Designing an antibody against an ArnR1-like winged helix protein

The target is an ArnR1-like winged helix-turn-helix domain-containing protein from Methanosarcinales, possibly just one domain of it: MRDLIITSNRNYNGDILRKDRSRWEIVQDLLKVTKEEKKVKKTRIMQGAYLDWRNFQRYFVFLLEEGLIENCDSNCYEITKRGEELIRRLDQVDEILNRKV

The starting binder is an antibody Fv: VH: EVKLVESGGGLVKPGGSLKLSCAASGFKSDVQHTSWVRQTADKRLEWVASINFRDRSAYSGSVKGRFTISRDIARNILYLQMSSLRSEDTAMYYCARRAPVIGGLVYWGQGTLVTVSA VL: DVVVTQTPLSLPVSLGDQASISCRSSQSLEDDDGDTYLEWYLQKPGQSPKLLIYKVSNRFSGVPDRFSGSGSGTDFTLKISRVEAEDLGVYYCFQTLFHLPTFGGGTKLEIK

Modelled complex:
């Protein structure tokens, strides 16, 4: 169970890559970037979470539709109370499943 | 006062390794949104690597696979582990941090010199 | 990936002259929301680079109004309306739209 997401990835130089992020890890990253930056531009959210445009667009639409983020004034975004609550719950899940020393 | 201070530079032979540090102080948060930027003798600037608060990292093609960016949150220190060094890596290495909203690199250290020479 | 080209490489001026520095990107620096991600930096002798302009035309705090940035798409210009001695140094443009951000080659502003 705790190893569900763990995969052995290899970049083109033969190094073992870190595991791919789960969908909820990506959501968590995007929400935390948005919360940290306050009134942040869309491109900066994508860059801060280290996502390519293709993956980013899908998650960004999801965040807006679920009311986890919202537009502020023109061309900026901020986290909602619902988004902050999701961060708290995902952090709790991480703590239970991914204890770190 | 907001401060970034690089250290760990020096003379190293090709193929060698070196670890740079960037100590941050006076920031409200840790070393997030901090990058390594280097400047060669001809004054060209090159972005080298960045790391975010979730330890996601990105590297320029010239260093990918040889350099590793990391951080110590508790001590508010950013690291650059350099391996398989080449003469082309000779440069002044800066750490630089973006300001929120503005997005530009507002905070820069004084730099630490790395010389790769036989 | 994205190449950013500055001209001229060296710009000798007299104090009080206007100076103009060009930056050209191999790809548009405008995102799909219409924001453009081009910055200008000045490095004075013996100092670290310092931010002058962000998002093409916005002066950073403390930057004199004799500095102005303009342009769109792939072509950008930094102008200094009346060069002062404190303006001497190397100017860099920097694109941050793409995930591998890139500096221009630099323009040395110097007294002739």
């Amino acid at each position: 169970m705790r190893d569900l997401i763990i995969t052995s990835n290899r970049n083109y130089n033969g190094d073992i890559l870190r595991k791919d992020r789960s969908r909820w890890e990506i959501v968590q990253d995007l929400l935390k970037v948005t919360k940290e930056e306050k009134k942040v531009k869309k491109t900066r959210i994508m860059q801060g979470a280290y996502l390519d445009w293709r993956n980013f667009q899908r998650y960004f639409v999801f965040l807006l539709e679920e009311g986890l983020i919202e537009n502020c004034d023109s061309n900026c975004y901020e986290i909602t109370k619902r988004g902050e609550e999701l961060i708290r719950r995902l952090d709790q899940v991480d703590e239970i499943l991914n204890r770190k020393v | 006062e907001v401060k970034l201070v690089e250290s760990g530079g020096g003379l190293v032979k090709p193929g060698g390794s070196l670890k740079l540090s960037c100590a941050a102080s006076g920031f409200k948060s840790d070393v997030q949104h901090t990058s390594w930027v280097r400047q060669t003798a001809d004054k060209r600037l090159e972005w080298v690597a960045s790391i975010n608060f979730r330890d996601r990292s990105a590297y320029s093609g010239s260093v990918k696979g040889r350099f590793t960016i990391s951080r110590d949150i508790a001590r508010n220190i950013l690291y650059l582990q350099m391996s398989s060094l080449r003469s082309e890596d000779t440069a002044m290495y800066y750490c630089a941090r973006r300001a929120p909203v503005i997005g530009g690199l507002v905070y820069w250290g004084q730099g630490t010199l790395v010389t790769v020479s036989a | 990936d994205v190449v950013v080209t500055q001209t001229p490489l060296s710009l000798p001026v007299s104090l009080g002259d206007q100076a103009s520095i060009s930056c050209r990107s191999s790809q548009s620096l405008e995102d799909d929301d219409g924001d453009t991600y081009l910055e200008w930096y000045l490095q004075k002798p013996g100092q670290s680079p310092k931010l002058l302009i962000y998002k093409v035309s916005n002066r950073f705090s403390g930057v004199p109004d004799r500095f102005s940035g303009s342009g769109s798409g792939t072509d950008f210009t930094l102008k200094i309306s009346r060069v002062e001695a404190e303006d001497l140094g190397v100017y860099y443009c920097f694109q941050t739209l793409f995930h591998l951000p890139t500096f221009g080659g630099g323009t040395k502003l110097e007294i002739k």

The site spans a strand and loops from Tyr12 to Arg21 and a largely helical stretch from Glu25 to Tyr50. Binder residues are marked HC or LC, for heavy or light chain, and numbered sequentially along each; unmarked residues are the target's. Every structure and outcome here is computed, and none is measured.

Each variant is built on and compared with the current lead, initially the starting antibody, which cannot be placed reliably on the target.

Is HC Phe53 to Gly, together with LC Asp32 to Asn, harmful or helpful? Neither original residue has a known partner.

Prediction: Harmful. The placement stays uncertain, so contacts cannot explain the loss or assign it to either mutation.

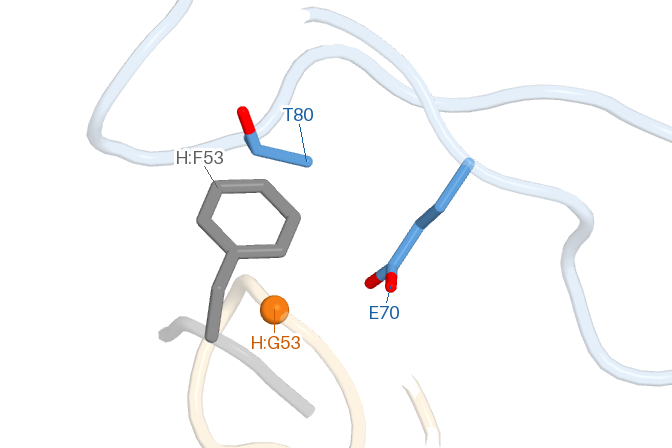
HC Phe53 to Gly, with the old binder laid onto the new pose, the old side chain gray, the new orange, and target Glu70 and Thr80 blue. Throughout, dashed lines are the polar contacts of just the one model drawn; the discussion ignores those that don't recur across predictions.

Is HC Ile51 to Leu, at a CDR-H2 position without established contacts, expected to increase affinity?

Prediction: No; a decrease is expected. Only the branching changes, and no dependable pose shows why that matters.

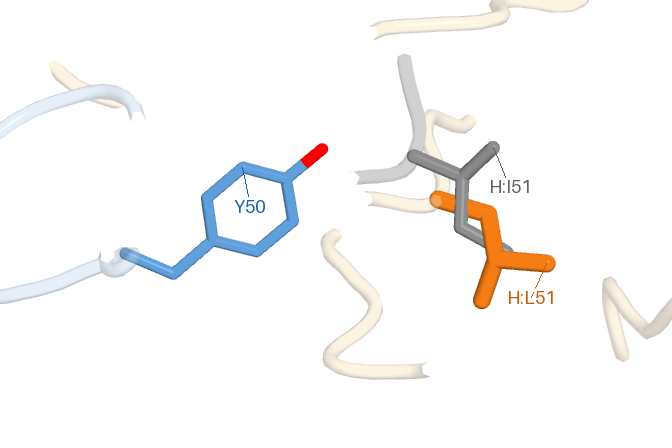
HC Ile51 to Leu, with target Tyr50.

Does HC Phe53 to Leu, replacing the still unplaced CDR-H2 ring, raise, lower or preserve binding?

Prediction: It lowers it. Leucine is hydrophobic too, but the complex is too uncertain to interpret.

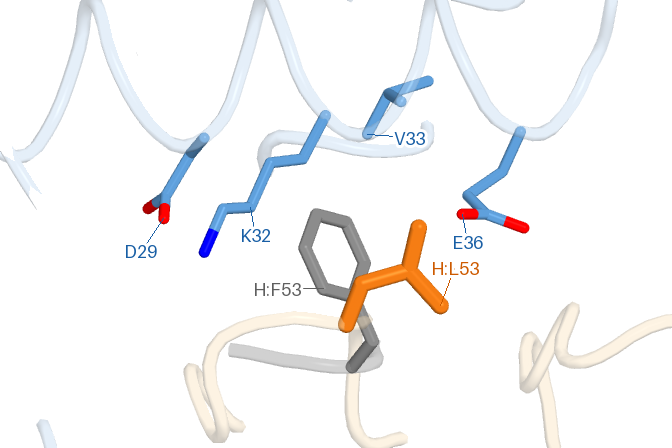
HC Phe53 to Leu, with target Asp29, Lys32, Val33 and Glu36.

We need a binder at least as good as the current lead. Does HC Ala58 to Phe with HC Arg98 to Asp, both lacking defined contacts, clear that bar?

Prediction: No, it falls short. Without a trustworthy pose, neither the added bulk nor the reversed charge can be blamed.

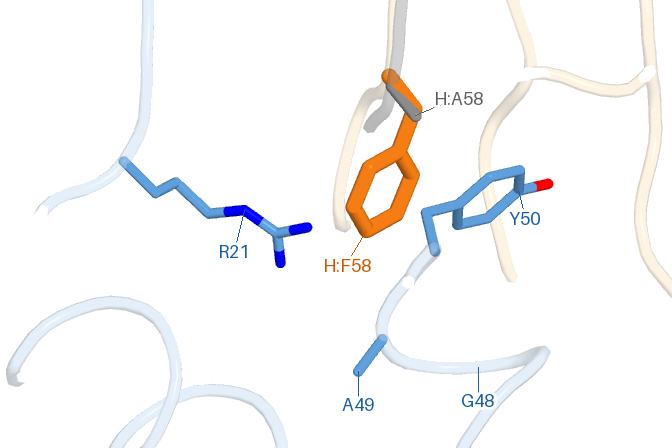
HC Ala58 to Phe, the old binder laid onto the new pose, with target Arg21, Gly48, Ala49 and Tyr50.

Would HC Phe53 to Tyr, adding a hydroxyl to the unplaced ring, give a firmer hold?

Prediction: No, a looser one. The structure again remains unsettled and offers no reason.

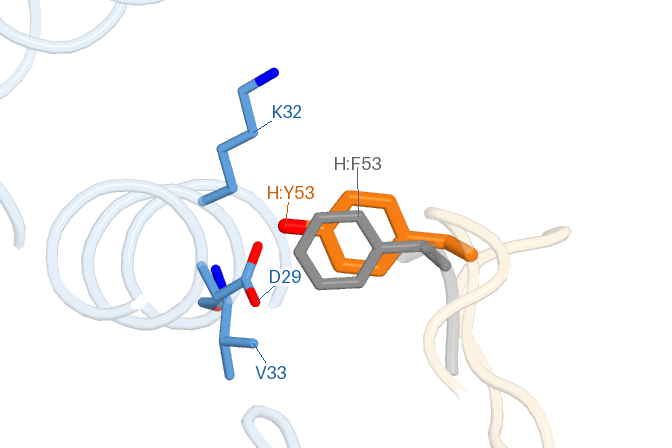
HC Phe53 to Tyr, with target Asp29, Lys32 and Val33.

Is LC His99 to Met, at a CDR-L3 position with no known partner, harmful or helpful?

Prediction: Helpful. A credible pose appears, with the methionine against Tyr50. A flexible, nonpolar chain probably fits that ring better than histidine does. This variant becomes the current lead.

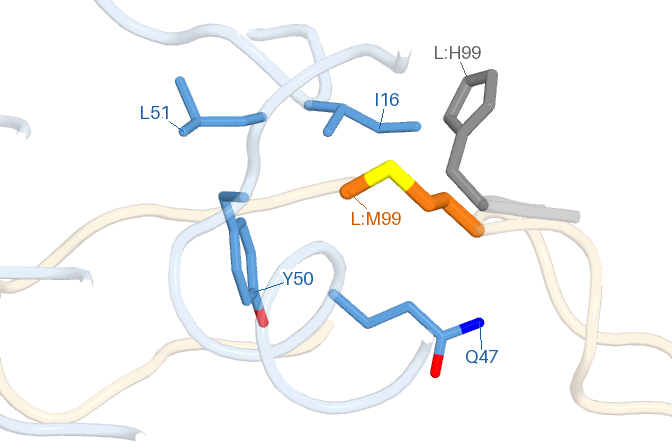
LC His99 to Met, with target Ile16, Gln47, Tyr50 and Leu51.

Is HC Ser50 to Leu expected to increase affinity? The serine only grazes the target's Tyr50.

Prediction: No; a large decrease is expected. The pose becomes unreliable again, perhaps because there is little room for a bigger side chain.

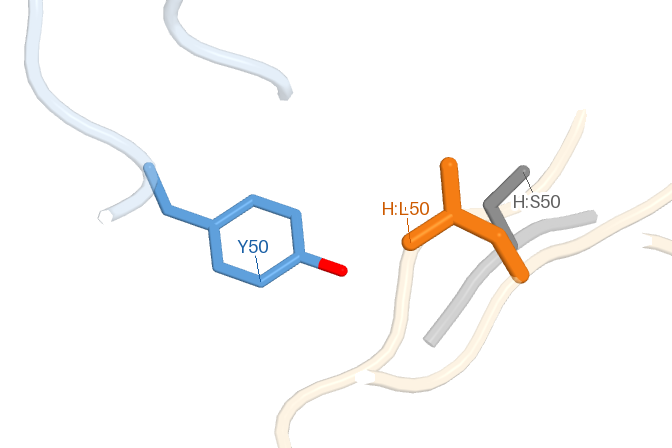
HC Ser50 to Leu, with target Tyr50.

Does HC Tyr59 to Thr with LC Leu97 to Ser raise, lower or preserve binding? The tyrosine brushes Arg18, and the leucine's backbone hydrogen-bonds to Gln47.

Prediction: It raises it greatly. LC Ser97 keeps the backbone bond, while HC Thr59 has no consistent partner. The antibody shifts, losing CDR-L1 salt bridges to Lys42 but bringing HC Arg54 against Arg21 and forming heavy-chain hydrogen bonds to Glu37 and Gly48. Smaller side chains may allow a better seating, though neither mutation can be credited alone. Both are carried forward.

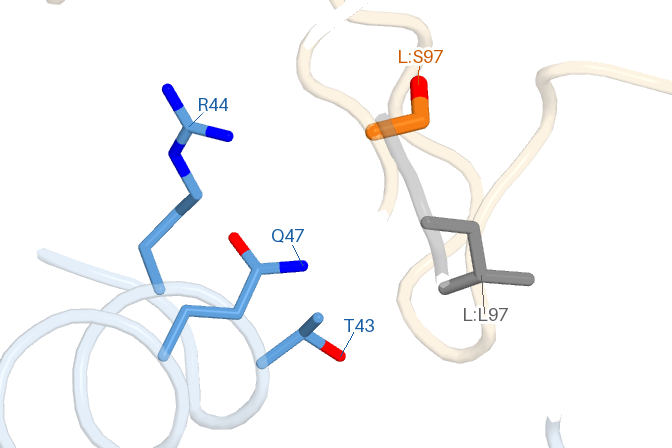
LC Leu97 to Ser, with target Thr43, Arg44 and Gln47.

Does HC Arg56 to Gln at least match the current lead? The arginine hydrogen-bonds to the Lys19 backbone and lies against Tyr50 and the like-charged Arg21.

Prediction: Yes, and far surpasses it. Glutamine keeps those contacts and adds packing with Arg18. It likely relieves repulsion in this basic patch while still satisfying the backbone. This is now the current lead.

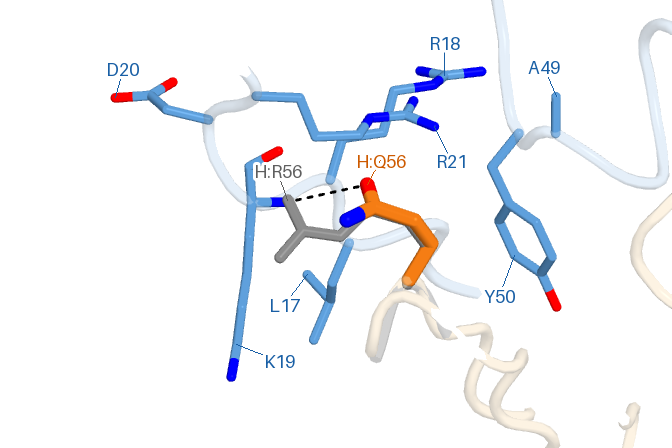
HC Arg56 to Gln, with target Leu17 through Arg21, Ala49 and Tyr50.

Would LC Ser97 to Ala give a firmer hold? The serine bonds to Gln47 through its backbone.

Prediction: No, a looser one. That bond survives, so the local contacts do not explain the result. The effect may be indirect: among other rearrangements, HC His33 loses its hydrogen bond to Tyr50.

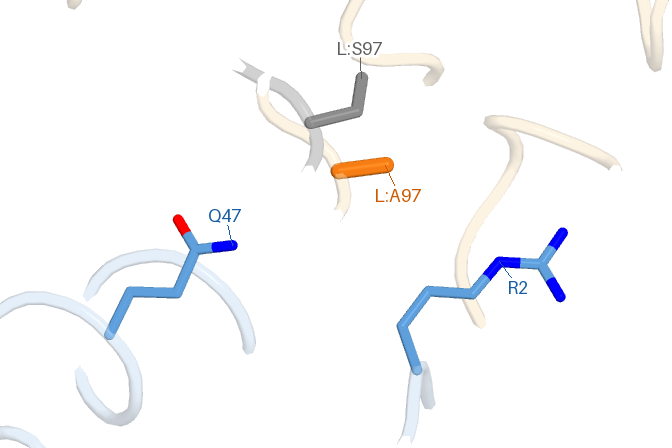
LC Ser97 to Ala, with target Arg2 and Gln47.

Is HC His33 to Met harmful or helpful? This CDR-H1 histidine both rests against Tyr50 and hydrogen-bonds to it.

Prediction: Harmful. Methionine retains the packing but loses the hydrogen bond, suggesting that Tyr50 needs a polar partner on this side.

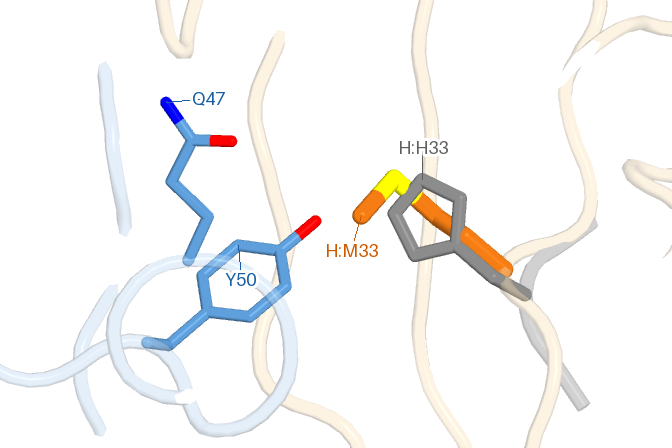
HC His33 to Met, with target Gln47 and Tyr50.

Is HC Phe53 to Arg with LC Tyr37 to Ile expected to increase affinity? The phenylalanine now covers Asp29, Lys32 and Val33, and the tyrosine meets Arg44.

Prediction: No; a decrease is expected. Isoleucine still meets Arg44. The new arginine keeps Lys32 and forms a salt bridge with Glu36, but leaves Asp29 and Val33, while CDR-H1 loses contacts with the same helix. Lost packing may outweigh the charge pair, although either mutation could be responsible.

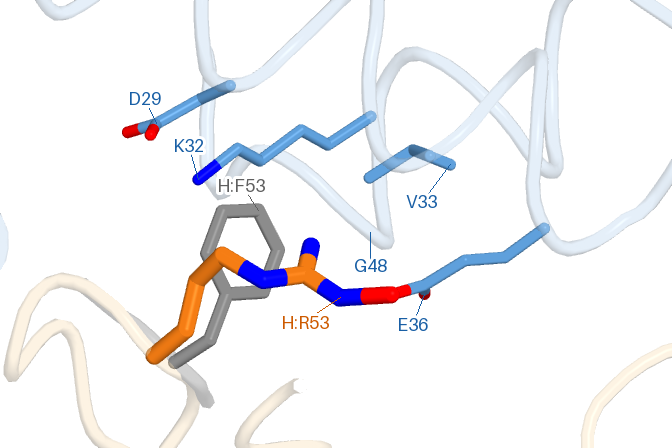
HC Phe53 to Arg, with target Asp29, Lys32, Val33, Glu36 and Gly48.

Does HC Ser50 to Tyr with HC Ser57 to Asp raise, lower or preserve binding? The first serine skims Tyr50; the second pairs backbone to backbone with Leu17.

Prediction: It lowers it sharply. The new tyrosine presses against the target's Tyr50, and the aspartate keeps the pairing, touches Leu17 and forms a salt bridge with Lys19. These gains do not explain the drop. Crowding at HC position 50 would fit the leucine result, but the mutations are not separated here.

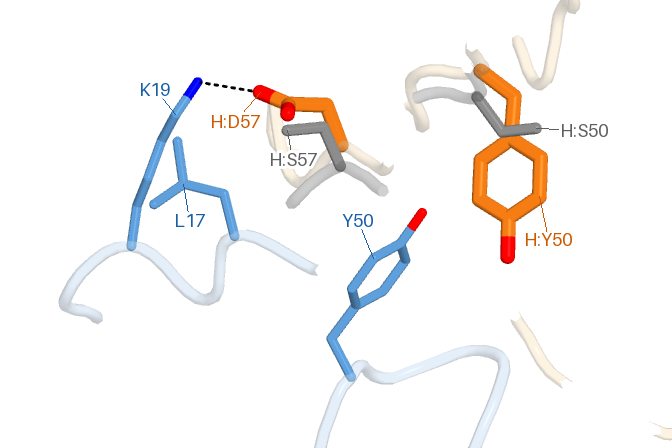
HC Ser57 to Asp and HC Ser50 to Tyr, with target Leu17, Lys19 and Tyr50.

Does HC Gln56 to Met at least match the current lead? The glutamine nestles among Arg18, Arg21 and Tyr50 and hydrogen-bonds to the Lys19 backbone.

Prediction: No, it falls short. Methionine extends the packing to Lys19 but gives up the hydrogen bond. Being neutral is apparently not enough here.

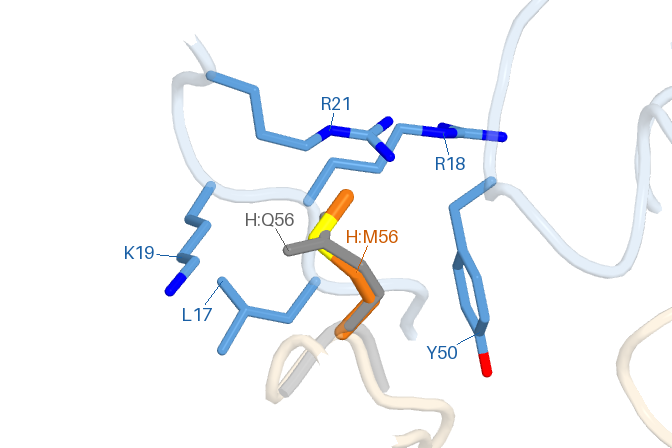
HC Gln56 to Met, with target Leu17, Arg18, Lys19, Arg21 and Tyr50.

Would HC Ser57 to Trp give a firmer hold? The serine's contact is its backbone pairing with Leu17.

Prediction: No, a much looser one. Tryptophan preserves the pairing and leans on Asp15 and Leu17, but the bond from HC His33 to Tyr50 disappears. The large ring may disturb how the neighboring loops sit.

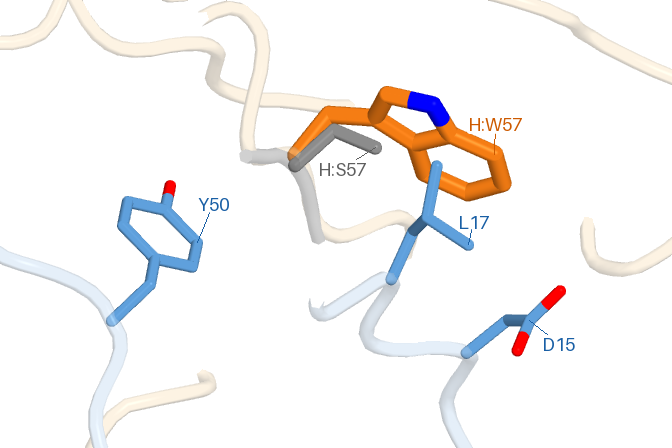
HC Ser57 to Trp, with target Asp15, Leu17 and Tyr50.

Is LC Asp32 to Glu harmful or helpful? This CDR-L1 aspartate makes only glancing contact with Thr43.

Prediction: Neither; roughly neutral. Glutamate touches Thr43 just as lightly, so the extra length probably matters little. The current lead stays.

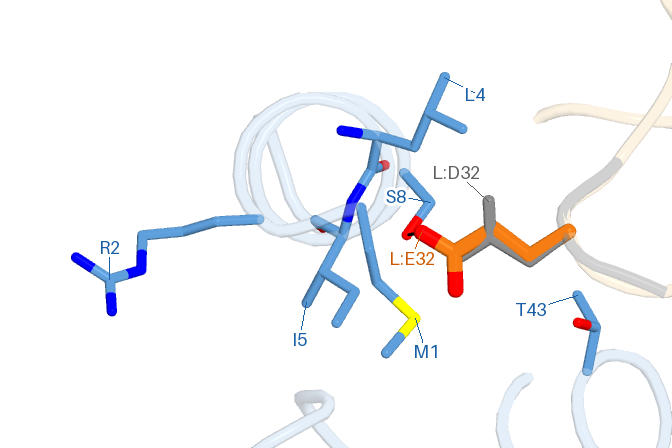
LC Asp32 to Glu, with target Met1, Arg2, Leu4, Ile5, Ser8 and Thr43.

Is HC Ser57 to Trp with LC Met99 to Tyr expected to increase affinity? The serine pairs with Leu17, and the methionine sits among Ile16, Gln47 and Tyr50.

Prediction: No; a large decrease is expected. Tryptophan keeps the pairing, while tyrosine keeps the packing and hydrogen-bonds to the backbones of Met46 and Leu51. Since tryptophan alone is already costly, we learn only that tyrosine does not rescue it.

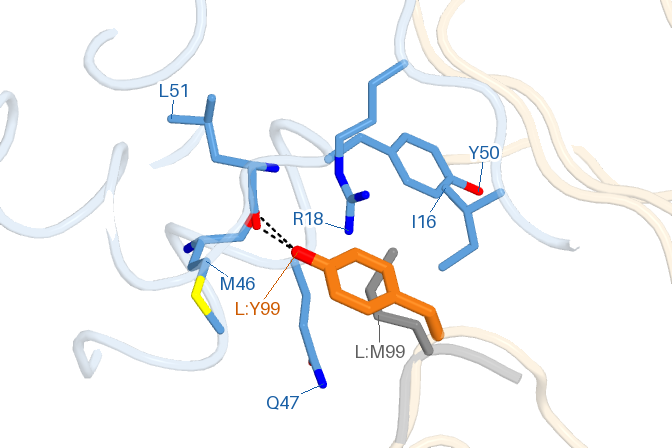
LC Met99 to Tyr, with target Ile16, Arg18, Met46, Gln47, Tyr50 and Leu51.

Does HC His33 to Asn with HC Asp55 to Glu raise, lower or preserve binding? The histidine packs and hydrogen-bonds with Tyr50; the aspartate hardly reaches Lys19.

Prediction: It roughly preserves it. Glutamate remains peripheral, and asparagine keeps both interactions with Tyr50, which supports the idea that the hydrogen bond matters. The current lead is unchanged.

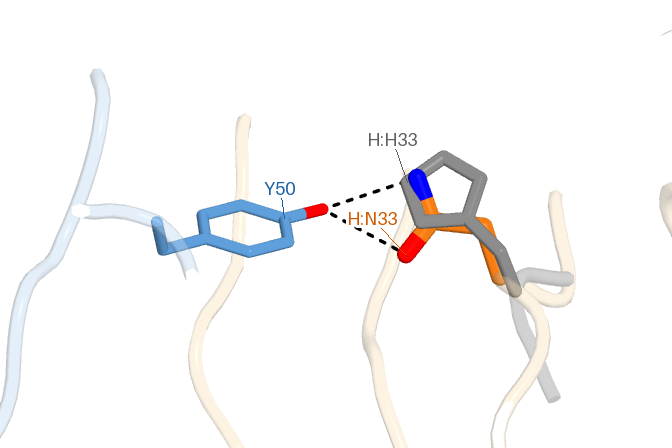
HC His33 to Asn, with target Tyr50.

The best design overall carries HC Arg56 to Gln, HC Tyr59 to Thr, LC Leu97 to Ser and LC His99 to Met. It has a confidently modelled interface and is predicted to bind far better than the start: VH: EVKLVESGGGLVKPGGSLKLSCAASGFKSDVQHTSWVRQTADKRLEWVASINFRDQSATSGSVKGRFTISRDIARNILYLQMSSLRSEDTAMYYCARRAPVIGGLVYWGQGTLVTVSA VL: DVVVTQTPLSLPVSLGDQASISCRSSQSLEDDDGDTYLEWYLQKPGQSPKLLIYKVSNRFSGVPDRFSGSGSGTDFTLKISRVEAEDLGVYYCFQTSFMLPTFGGGTKLEIK

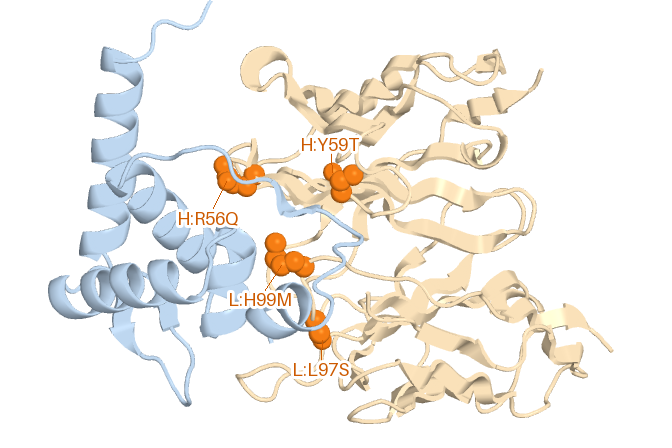
The final complex, target pale blue and binder pale orange, with side chains that differ from the start as orange spheres.

What does this target want from a binder? The predictions favor surrounding Tyr50 with nonpolar packing from LC Met99 and a hydrogen-bonding side chain at HC position 33, histidine or probably asparagine. Beside Arg18 and Arg21 they favor HC Gln56, uncharged yet able to bond to the Lys19 backbone. HC Ser57 and HC Thr59 pair with the backbones of Leu17 and Asp15, and LC Ser97 bonds to Gln47, all through their main chains and with small polar side chains.

Along the helix, the favored design keeps aromatic HC Phe53 over Asp29, Lys32 and Val33. Its charges meet their opposites, HC Arg54 at Glu25 and Asp29 and LC Asp35 at Lys41, though those positions are untested.

The predictions argue against bulk at HC positions 50 and 57, positive charge at HC position 56, and trading the hydrogen bonds of HC His33 or HC Gln56 for packing alone. Extra contacts do not by themselves make a better predicted binder.